# A minibinder against the RNA polymerase subunit Rpo4

The target was Rpo4, a subunit of the DNA-directed RNA polymerase of a Thermoproteota archaeon.

Target sequence: MNFLSLEKASPEKKPLTLAEVRALIHERWAKDQSLLARDQKRLFEYLAKFVKVKDADACRKAVEQLIEEIGLSEEDAVMIVNMMPRNKDELRPILFRSYPLLDAKSYDRILEILKSLEEGEER

The site spanned several helices and their adjoining loops, where aliphatic, aromatic and methionine side chains lay among charged ones. The binder was a helical protein of 72 residues.

Starting binder sequence: NSIAIAAELLFYVSYFLKELIDKDISPEIIKLVLSGLKQALIFKENGGFSDEEEKKAEEIIKKFKELKKKLQ

This is the structural model for those sequences.
Amino acid sequence: MNFLSLEKASPEKKPLTLAEVRALIHERWAKDQSLLARDQKRLFEYLAKFVKVKDADACRKAVEQLIEEIGLSEEDAVMIVNMMPRNKDELRPILFRSYPLLDAKSYDRILEILKSLEEGEER
Amino acid sequence: NSIAIAAELLFYVSYFLKELIDKDISPEIIKLVLSGLKQALIFKENGGFSDEEEKKAEEIIKKFKELKKKLQ
């Protein structure tokens, strides 16, 4: 069997949370300050201001919980963790189009996962 | 004004930040990501978008989508 069409997976299949990308950028760009252009430095500064939960492993775990417990796609789980909605009014507009039948218990569980993630950051 | 638009914007920001890390640094991608982050910060600071701000966020998302197609 010819395997070129079956083997090829896009290298950008795995979406990363902003916390994960921030950690990678912090590792790679902060180590080599001589290569930072003005736009790269400004990008780093904006990203640091925006990312609420900086623990990349915790954010990845939250994404995995959202996939496994709720059934979200990985892209939707990443959108949720990036956005960190605080209540159902913020969460529902993100999920309604793709998950119109998602029940109230699932919404409560999503918010619980995000709250636990945020509380871990305070320490 | 729409949290769903802000969420989509941040998804593309994170996607293209990874492209910058994995591949050659592109001034065009950096500028687009900067525009996306600046727009997302407006949402975060103001608790929403005005109509003009929302339209700009949608234009940035459209540019992200076009760029993603081009790179595939």

All structures and binding effects described here came from prediction, and none was measured. Each round was compared with the parent sequence, the best design up to that point, and every substitution was made in the binder.

1. The predicted outcome of Ala7Ser, Lys38Thr and Leu41Phe was a loss of binding. Binder Leu34, Lys38 and Leu41 had all rested against target Tyr46, but of these positions only Thr38 still grazed it. Ser7 kept target Met79 and lost Met83. Uncovering the tyrosine was a plausible cause, and the starting design remained the parent sequence.

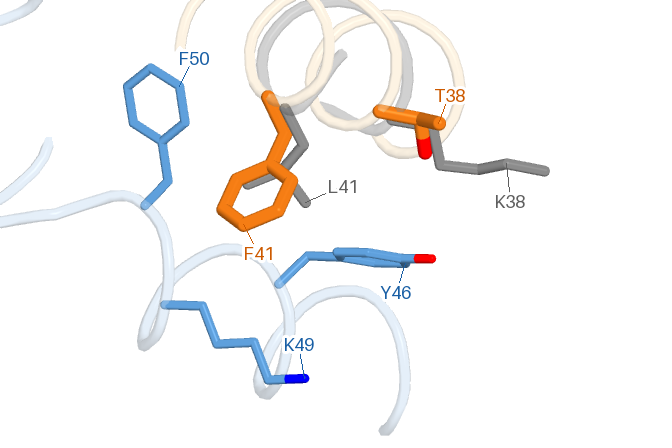
Leu41Phe and Lys38Thr beside target Tyr46, Lys49 and Phe50, with old side chains gray, new ones orange and target residues blue. Throughout, dashed lines are the polar contacts of just the one model drawn; the text goes by what most predictions agree on, which may be fewer bonds.

2. When Phe11Tyr, Ile21Leu and Lys68Arg were applied, binding was expected to persist about unchanged. Tyr11 added a hydrogen bond to target Glu75 and reached Met79, while binder Glu19 formed a salt bridge with target Lys13. Leu21 reproduced the isoleucine's contacts with target Leu24, Ile25 and Arg28, and position 68 stayed off the interface. The added contacts brought no evident benefit, and the substitutions were not kept.

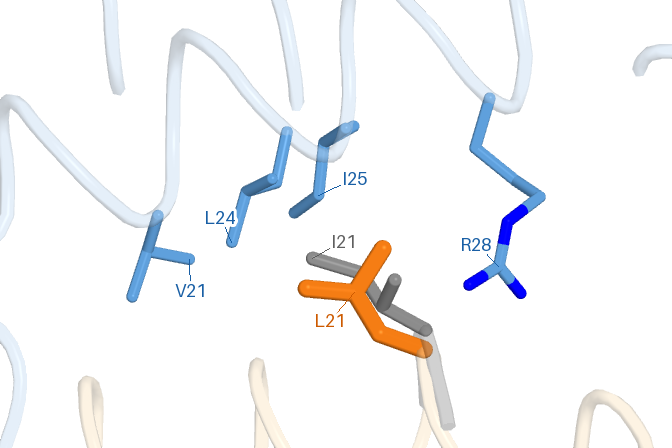
Ile21Leu among target Val21, Leu24, Ile25 and Arg28.

3. The Ser14Glu, Ile25Arg and Leu37Val variant was predicted to bind far worse and was discarded. It could not be placed reliably on the target. In the parent sequence, Ser14 hydrogen-bonded to the backbone of target Leu16, binder Ile25 lay against target Trp29, and Leu37 met target Leu43, Tyr46 and Leu47. A long, charged glutamate may have fitted poorly where serine approached the backbone, although its effect was not isolated.

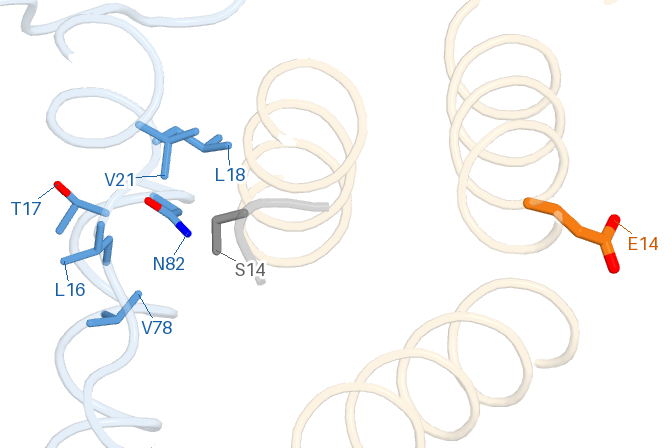
Ser14Glu near target Leu16, Leu18 and Val21, with the variant laid onto the earlier design's pose.

4. For Phe11Trp, Ser14Leu and Lys44Leu, computed binding was much lower, and the parent sequence stood. Trp11 hydrogen-bonded to target Glu75, and both leucines found packing partners. However, Ser14 had bonded to the target backbone at Leu16, and Lys44 at Lys49 and Phe50, and these bonds disappeared. Nonpolar contact apparently made a poor replacement for them.

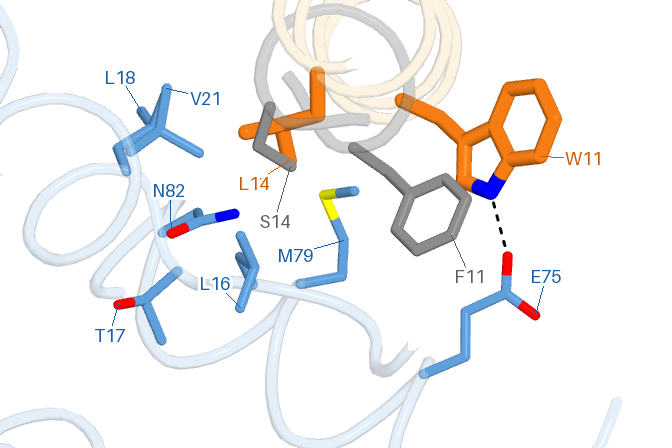
Ser14Leu and Phe11Trp with target Leu16, Leu18, Val21, Glu75 and Met79.

5. Leu10Trp, Leu20Phe and Ile30Asn left the modelled hold on the target far looser and were dropped. Leu10 had nestled among target Phe50, Asn82 and Met83, whereas tryptophan met Leu18 and Asn82. Phe20 lost target Trp29, and Asn30 stayed against Asp39. Contacts also changed at both ends of the binder's first helix, suggesting that the bulky indole had shifted its seating.

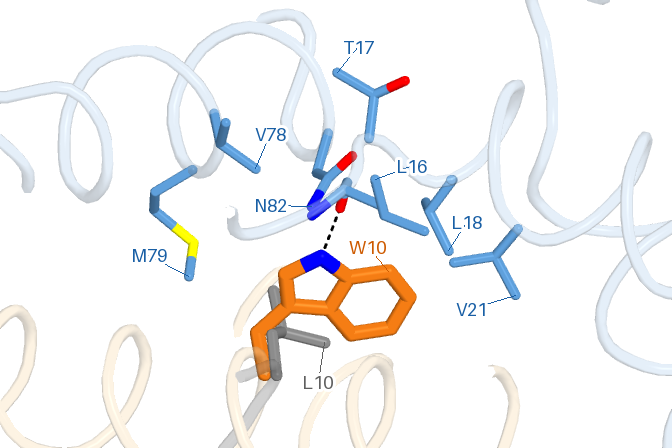
Leu10Trp near target Leu18, Met79 and Asn82, with the old binder laid onto the new pose.

6. Phe11Ile, Leu34Lys and Lys44Tyr amounted to a predicted downgrade in binding and were not retained. Lys34 formed a salt bridge with target Asp39, but it also approached the positive Arg42 and gave up the leucine's contact with Tyr46. Tyr44 lacked the lysine's bonds to the target backbone. The new ion pair probably could not repay the repulsion and the lost interactions.

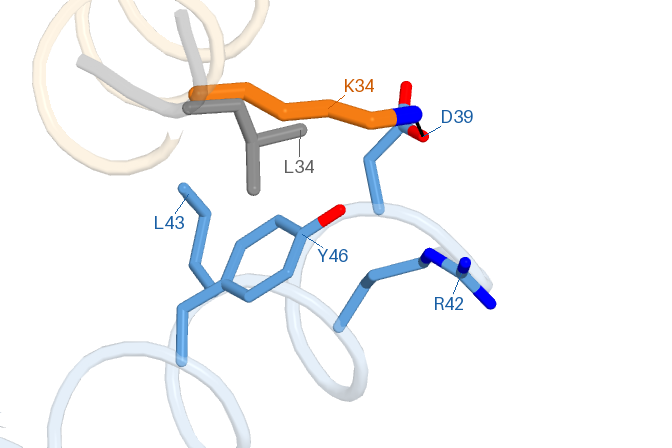
Leu34Lys among target Asp39, Arg42, Leu43 and Tyr46.

7. The computed result of Ala6Trp, Leu37Val and Leu41Val was a loss of binding, so the parent sequence remained. Trp6 added target Phe50 and Val37 kept the leucine's partners, but the shorter Val41 no longer reached target Tyr46. Binder Leu10 and Phe43 also parted from target Asn82 and Met83, respectively, perhaps because the tryptophan crowded that area.

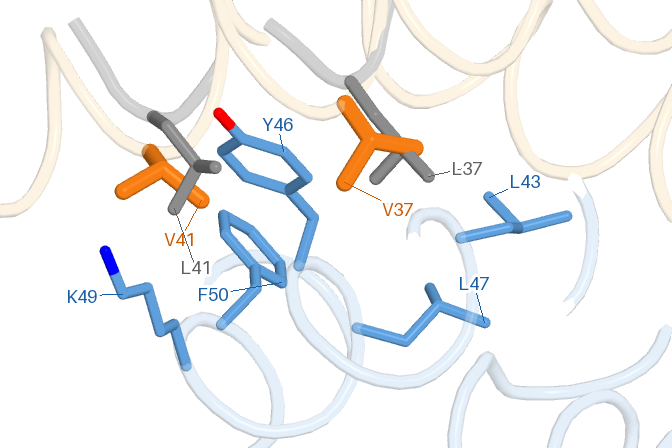
Leu37Val and Leu41Val facing target Leu43, Tyr46, Leu47, Lys49 and Phe50.

8. With Ser14Glu, Val33Tyr and Leu41Val applied, binding was expected to weaken greatly, and the set was rejected. No dependable complex emerged from which to read new contacts. Ser14Glu was the only substitution shared with round 3, which strengthened the suspicion that glutamate could not take serine's place against the backbone of target Leu16.

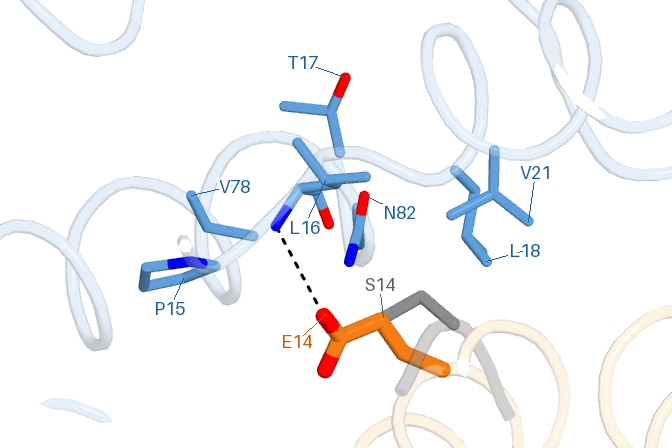
Ser14Glu with target Pro15, Leu16, Thr17 and Leu18.

9. The Glu8Gln, Phe11Tyr and Ile30Phe variant was predicted to bind better and became the parent sequence. Ile30 had touched only target Asp39, whereas the larger phenylalanine also reached the nonpolar Trp29 and Leu43. Tyr11 spread from target Glu75 onto Pro15, Val78 and Met79, and Gln8 merely brushed Met79. Because Phe11Tyr had brought no net gain in round 2, Phe30 seemed a likely contributor, though it was never tested alone.

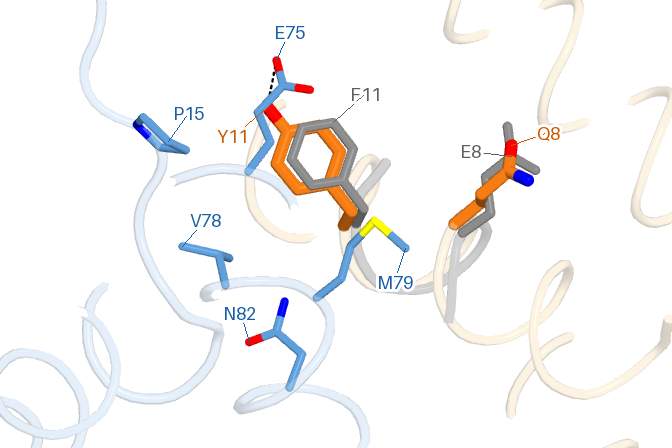
Phe11Tyr and Glu8Gln beside target Pro15, Glu75, Val78 and Met79.

10. For Glu19Gln, Ile21Leu and Lys68Ile, predicted binding was lower, and none was kept. Neutral Gln19 lost the salt bridge that glutamate made with target Lys13 in the new parent sequence. Leu21 preserved its packing and added a backbone hydrogen bond to target Arg28, while Ile68 lost a marginal contact with Glu75. The missing ion pair offered the simplest explanation.

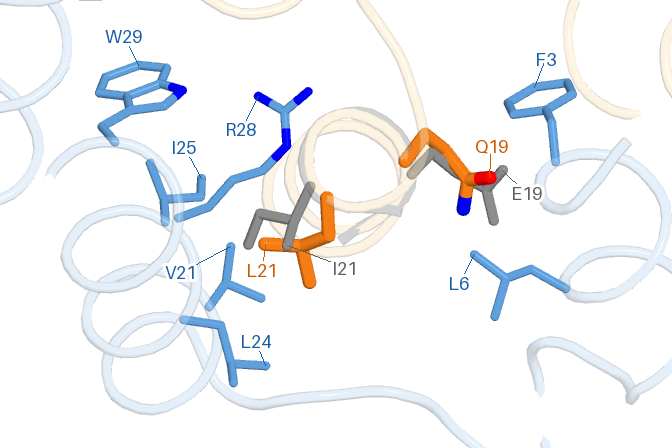
Ile21Leu and Glu19Gln with target Leu24, Ile25, Arg28 and Trp29.

11. Tyr11Met, Val33Met and Leu41Phe left the computed grip much looser than that of the parent sequence, which was retained. Met11 failed to reach target Pro15, and Phe41 kept Phe50 but lost Tyr46 and Lys49. Closer packing of Met33 against target Leu43, and a salt bridge from binder Asp22 to target Arg28, apparently did not compensate.

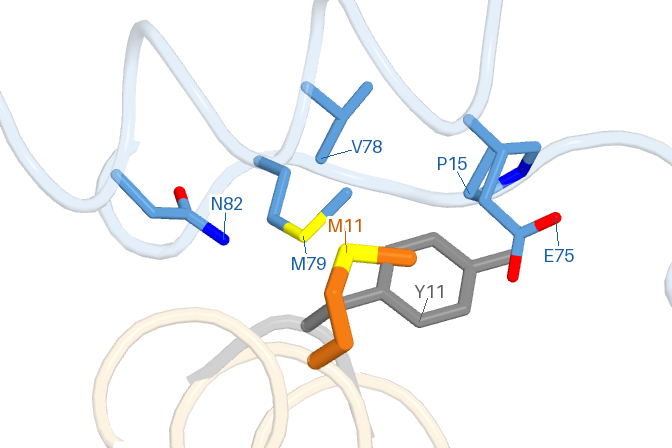
Tyr11Met near target Pro15, Glu75, Val78 and Met79.

12. Lys18Gln, Lys38Arg and Ala40Ser counted as a downgrade in modelled binding and were set aside. Gln18 traded target Leu24 for Lys13, Arg38 hydrogen-bonded to target Tyr46, and Ser40 stayed against Phe50. Elsewhere, binder Ile3, Leu10 and Tyr11 each lost some packing. A hydroxyl pressed against the phenyl ring may have been costly to desolvate, but the contacts singled out no cause.

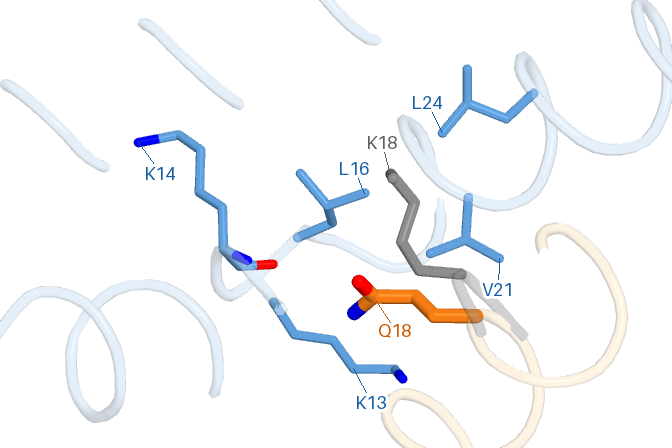
Lys18Gln with target Lys13, Lys14, Leu16 and Leu24.

13. The predicted outcome of Ala7Gly, Gln8Asn and Leu41Lys was a large loss of binding, and the parent sequence stood. The methyl group of Ala7 had sat against target Met83 and Ile94, whereas glycine only skimmed the surface and may also have destabilized the helix. Asn8 remained peripheral. Lys41 retained only target Phe50, and binder Leu34 lost Tyr46.

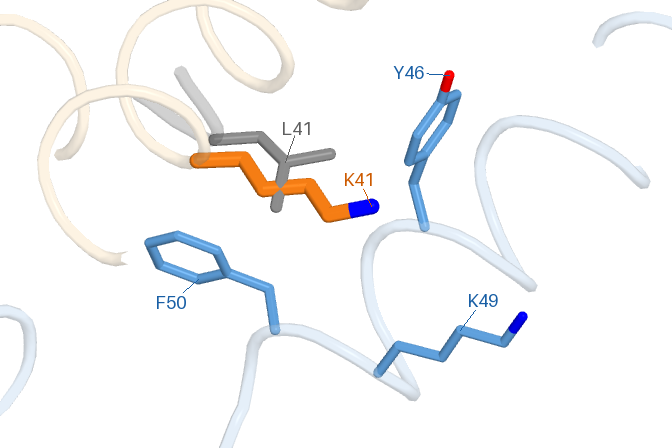
Leu41Lys facing target Tyr46, Lys49 and Phe50.

14. When Asn1Glu, Lys18Glu and Leu41His were introduced, binding was expected to weaken, and they were not carried forward. Glu1 exchanged packing against target Pro93 for a salt bridge with Arg97, and Glu18 shifted from target Leu24 to Lys13. Binder His41 and Leu34 both lacked contact with target Tyr46. New ion pairs again seemed unable to offset thinner packing around that ring.

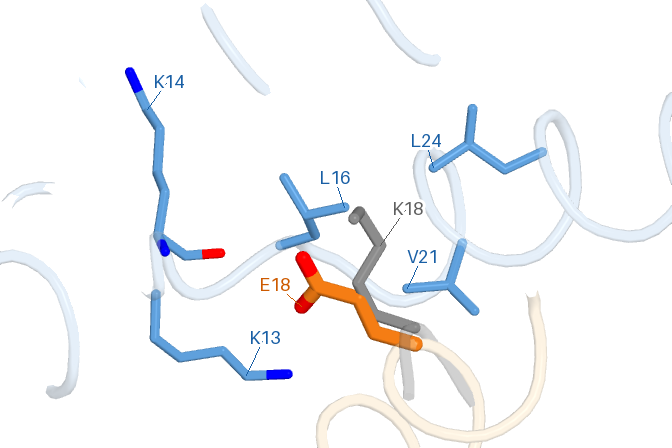
Lys18Glu near target Lys13, Lys14, Leu16 and Leu24.

15. The Ile3Tyr, Ile25Met and Lys44Gln variant bound worse in prediction and was dropped. Tyr3 hydrogen-bonded to target Glu90 but abandoned Met83 and Ile94. Binder Met25 kept target Trp29 and lost Leu35, while Gln44 bonded to the backbone of target Phe50. The lost hydrophobic packing, which included that of binder Leu37 against Phe50, probably outweighed the polar gains.

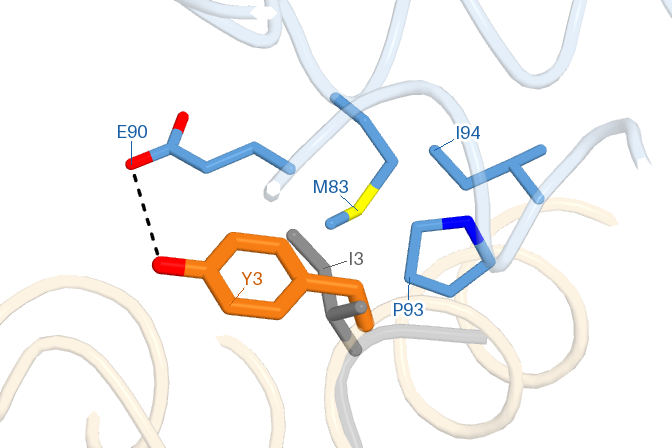
Ile3Tyr among target Met83, Glu90, Pro93 and Ile94.

16. For Ala7Leu, Leu10Phe and Lys44Asn, computed binding was far lower, leaving the parent sequence in place. The variant had no trustworthy bound arrangement. Ala7 and Leu10, about a helical turn apart, had both pressed on target Met83, so enlarging them together may have overfilled a close-fitting region. A contribution from Asn44 could not be excluded.

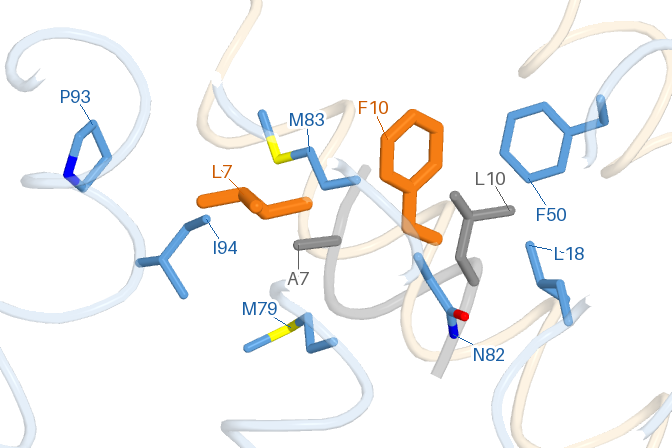
Ala7Leu and Leu10Phe with target Leu18, Phe50, Asn82, Met83 and Ile94.

17. Tyr11His, Leu20Phe and Glu45Asp loosened the predicted hold and were not kept. His11 hydrogen-bonded to target Glu75 but no longer covered Pro15, Val78 or Met79. Phe20 scarcely met target Trp29, on which leucine had rested, and Asp45 lost a faint contact with Lys49. Reduced nonpolar coverage was the likely cost.

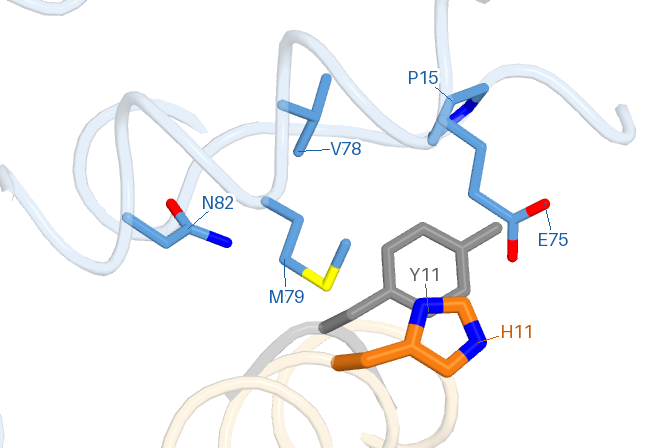
Tyr11His beside target Pro15, Glu75, Val78 and Met79.

18. Leu10Thr, Lys18Gln and Lys56Glu amounted to a large upgrade in predicted binding and were adopted. The smaller Thr10 gave up target Met83 but kept Leu18, Phe50 and Asn82, and it now hydrogen-bonded to that asparagine. Gln18 bonded to the backbone of target Lys14, while binder Val13 and Tyr15 gained packing against target Leu18 and Lys13, respectively. Glu56 made no lasting contact. Thr10 plausibly suited its partly polar surroundings, but Gln18, which had lacked its backbone bond in round 12, could have shared the credit.

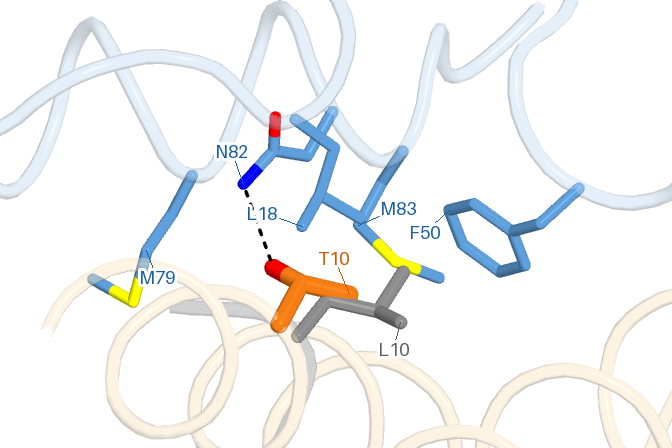
Leu10Thr among target Leu18, Phe50, Asn82 and Met83.

The best design came from round 18 and was predicted to bind far better than the starting binder. It carried Glu8Gln, Phe11Tyr and Ile30Phe from round 9, together with Leu10Thr, Lys18Gln and Lys56Glu.

Final binder sequence: NSIAIAAQLTYYVSYFLQELIDKDISPEIFKLVLSGLKQALIFKENGGFSDEEEKEAEEIIKKFKELKKKLQ

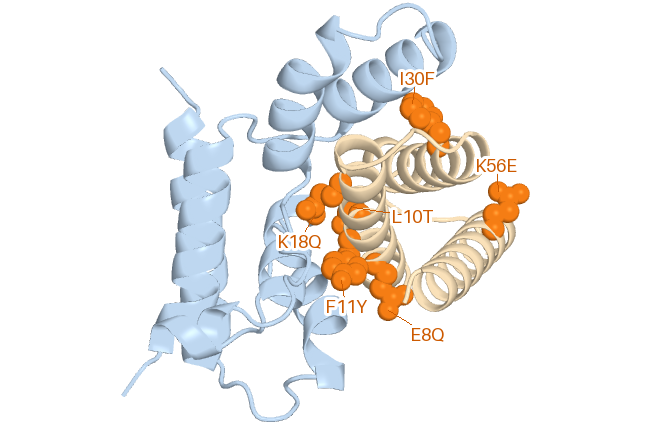
The whole final complex, with the target pale blue, the binder pale orange and side chains that differ from the start as orange spheres.

Because substitutions came in groups, the preference at each position remained an inference. On the binder's first helix, the predictions favored small residues where the fit appeared close: Ala7 against target Met79 and Met83, Thr10 bonding to Asn82, and Ser14 bonding to the Leu16 backbone. Around these they favored Ile3 against target Pro93 and Ile94, and Tyr11 across Pro15, Glu75 and Met79. Binder Gln18 and Glu19 supplied polar partners for the target loop at Lys13 and Lys14, while aliphatic residues at binder positions 17 and 21 covered target Ile25 and its neighbors.

On the second helix, the predictions favored a mostly hydrophobic face, with Phe30 against target Trp29 and Leu43, leucines at 34, 37 and 41 around target Tyr46, and Ala40 and Lys44 beside Phe50. Every variant that replaced binder Ala7, Ser14, Leu41 or Lys44 was predicted to bind worse. The changes to avoid were added bulk at positions 7, 10 and 14, loss of packing around target Tyr46, and the exchange of broad nonpolar contact for an outlying hydrogen bond or salt bridge.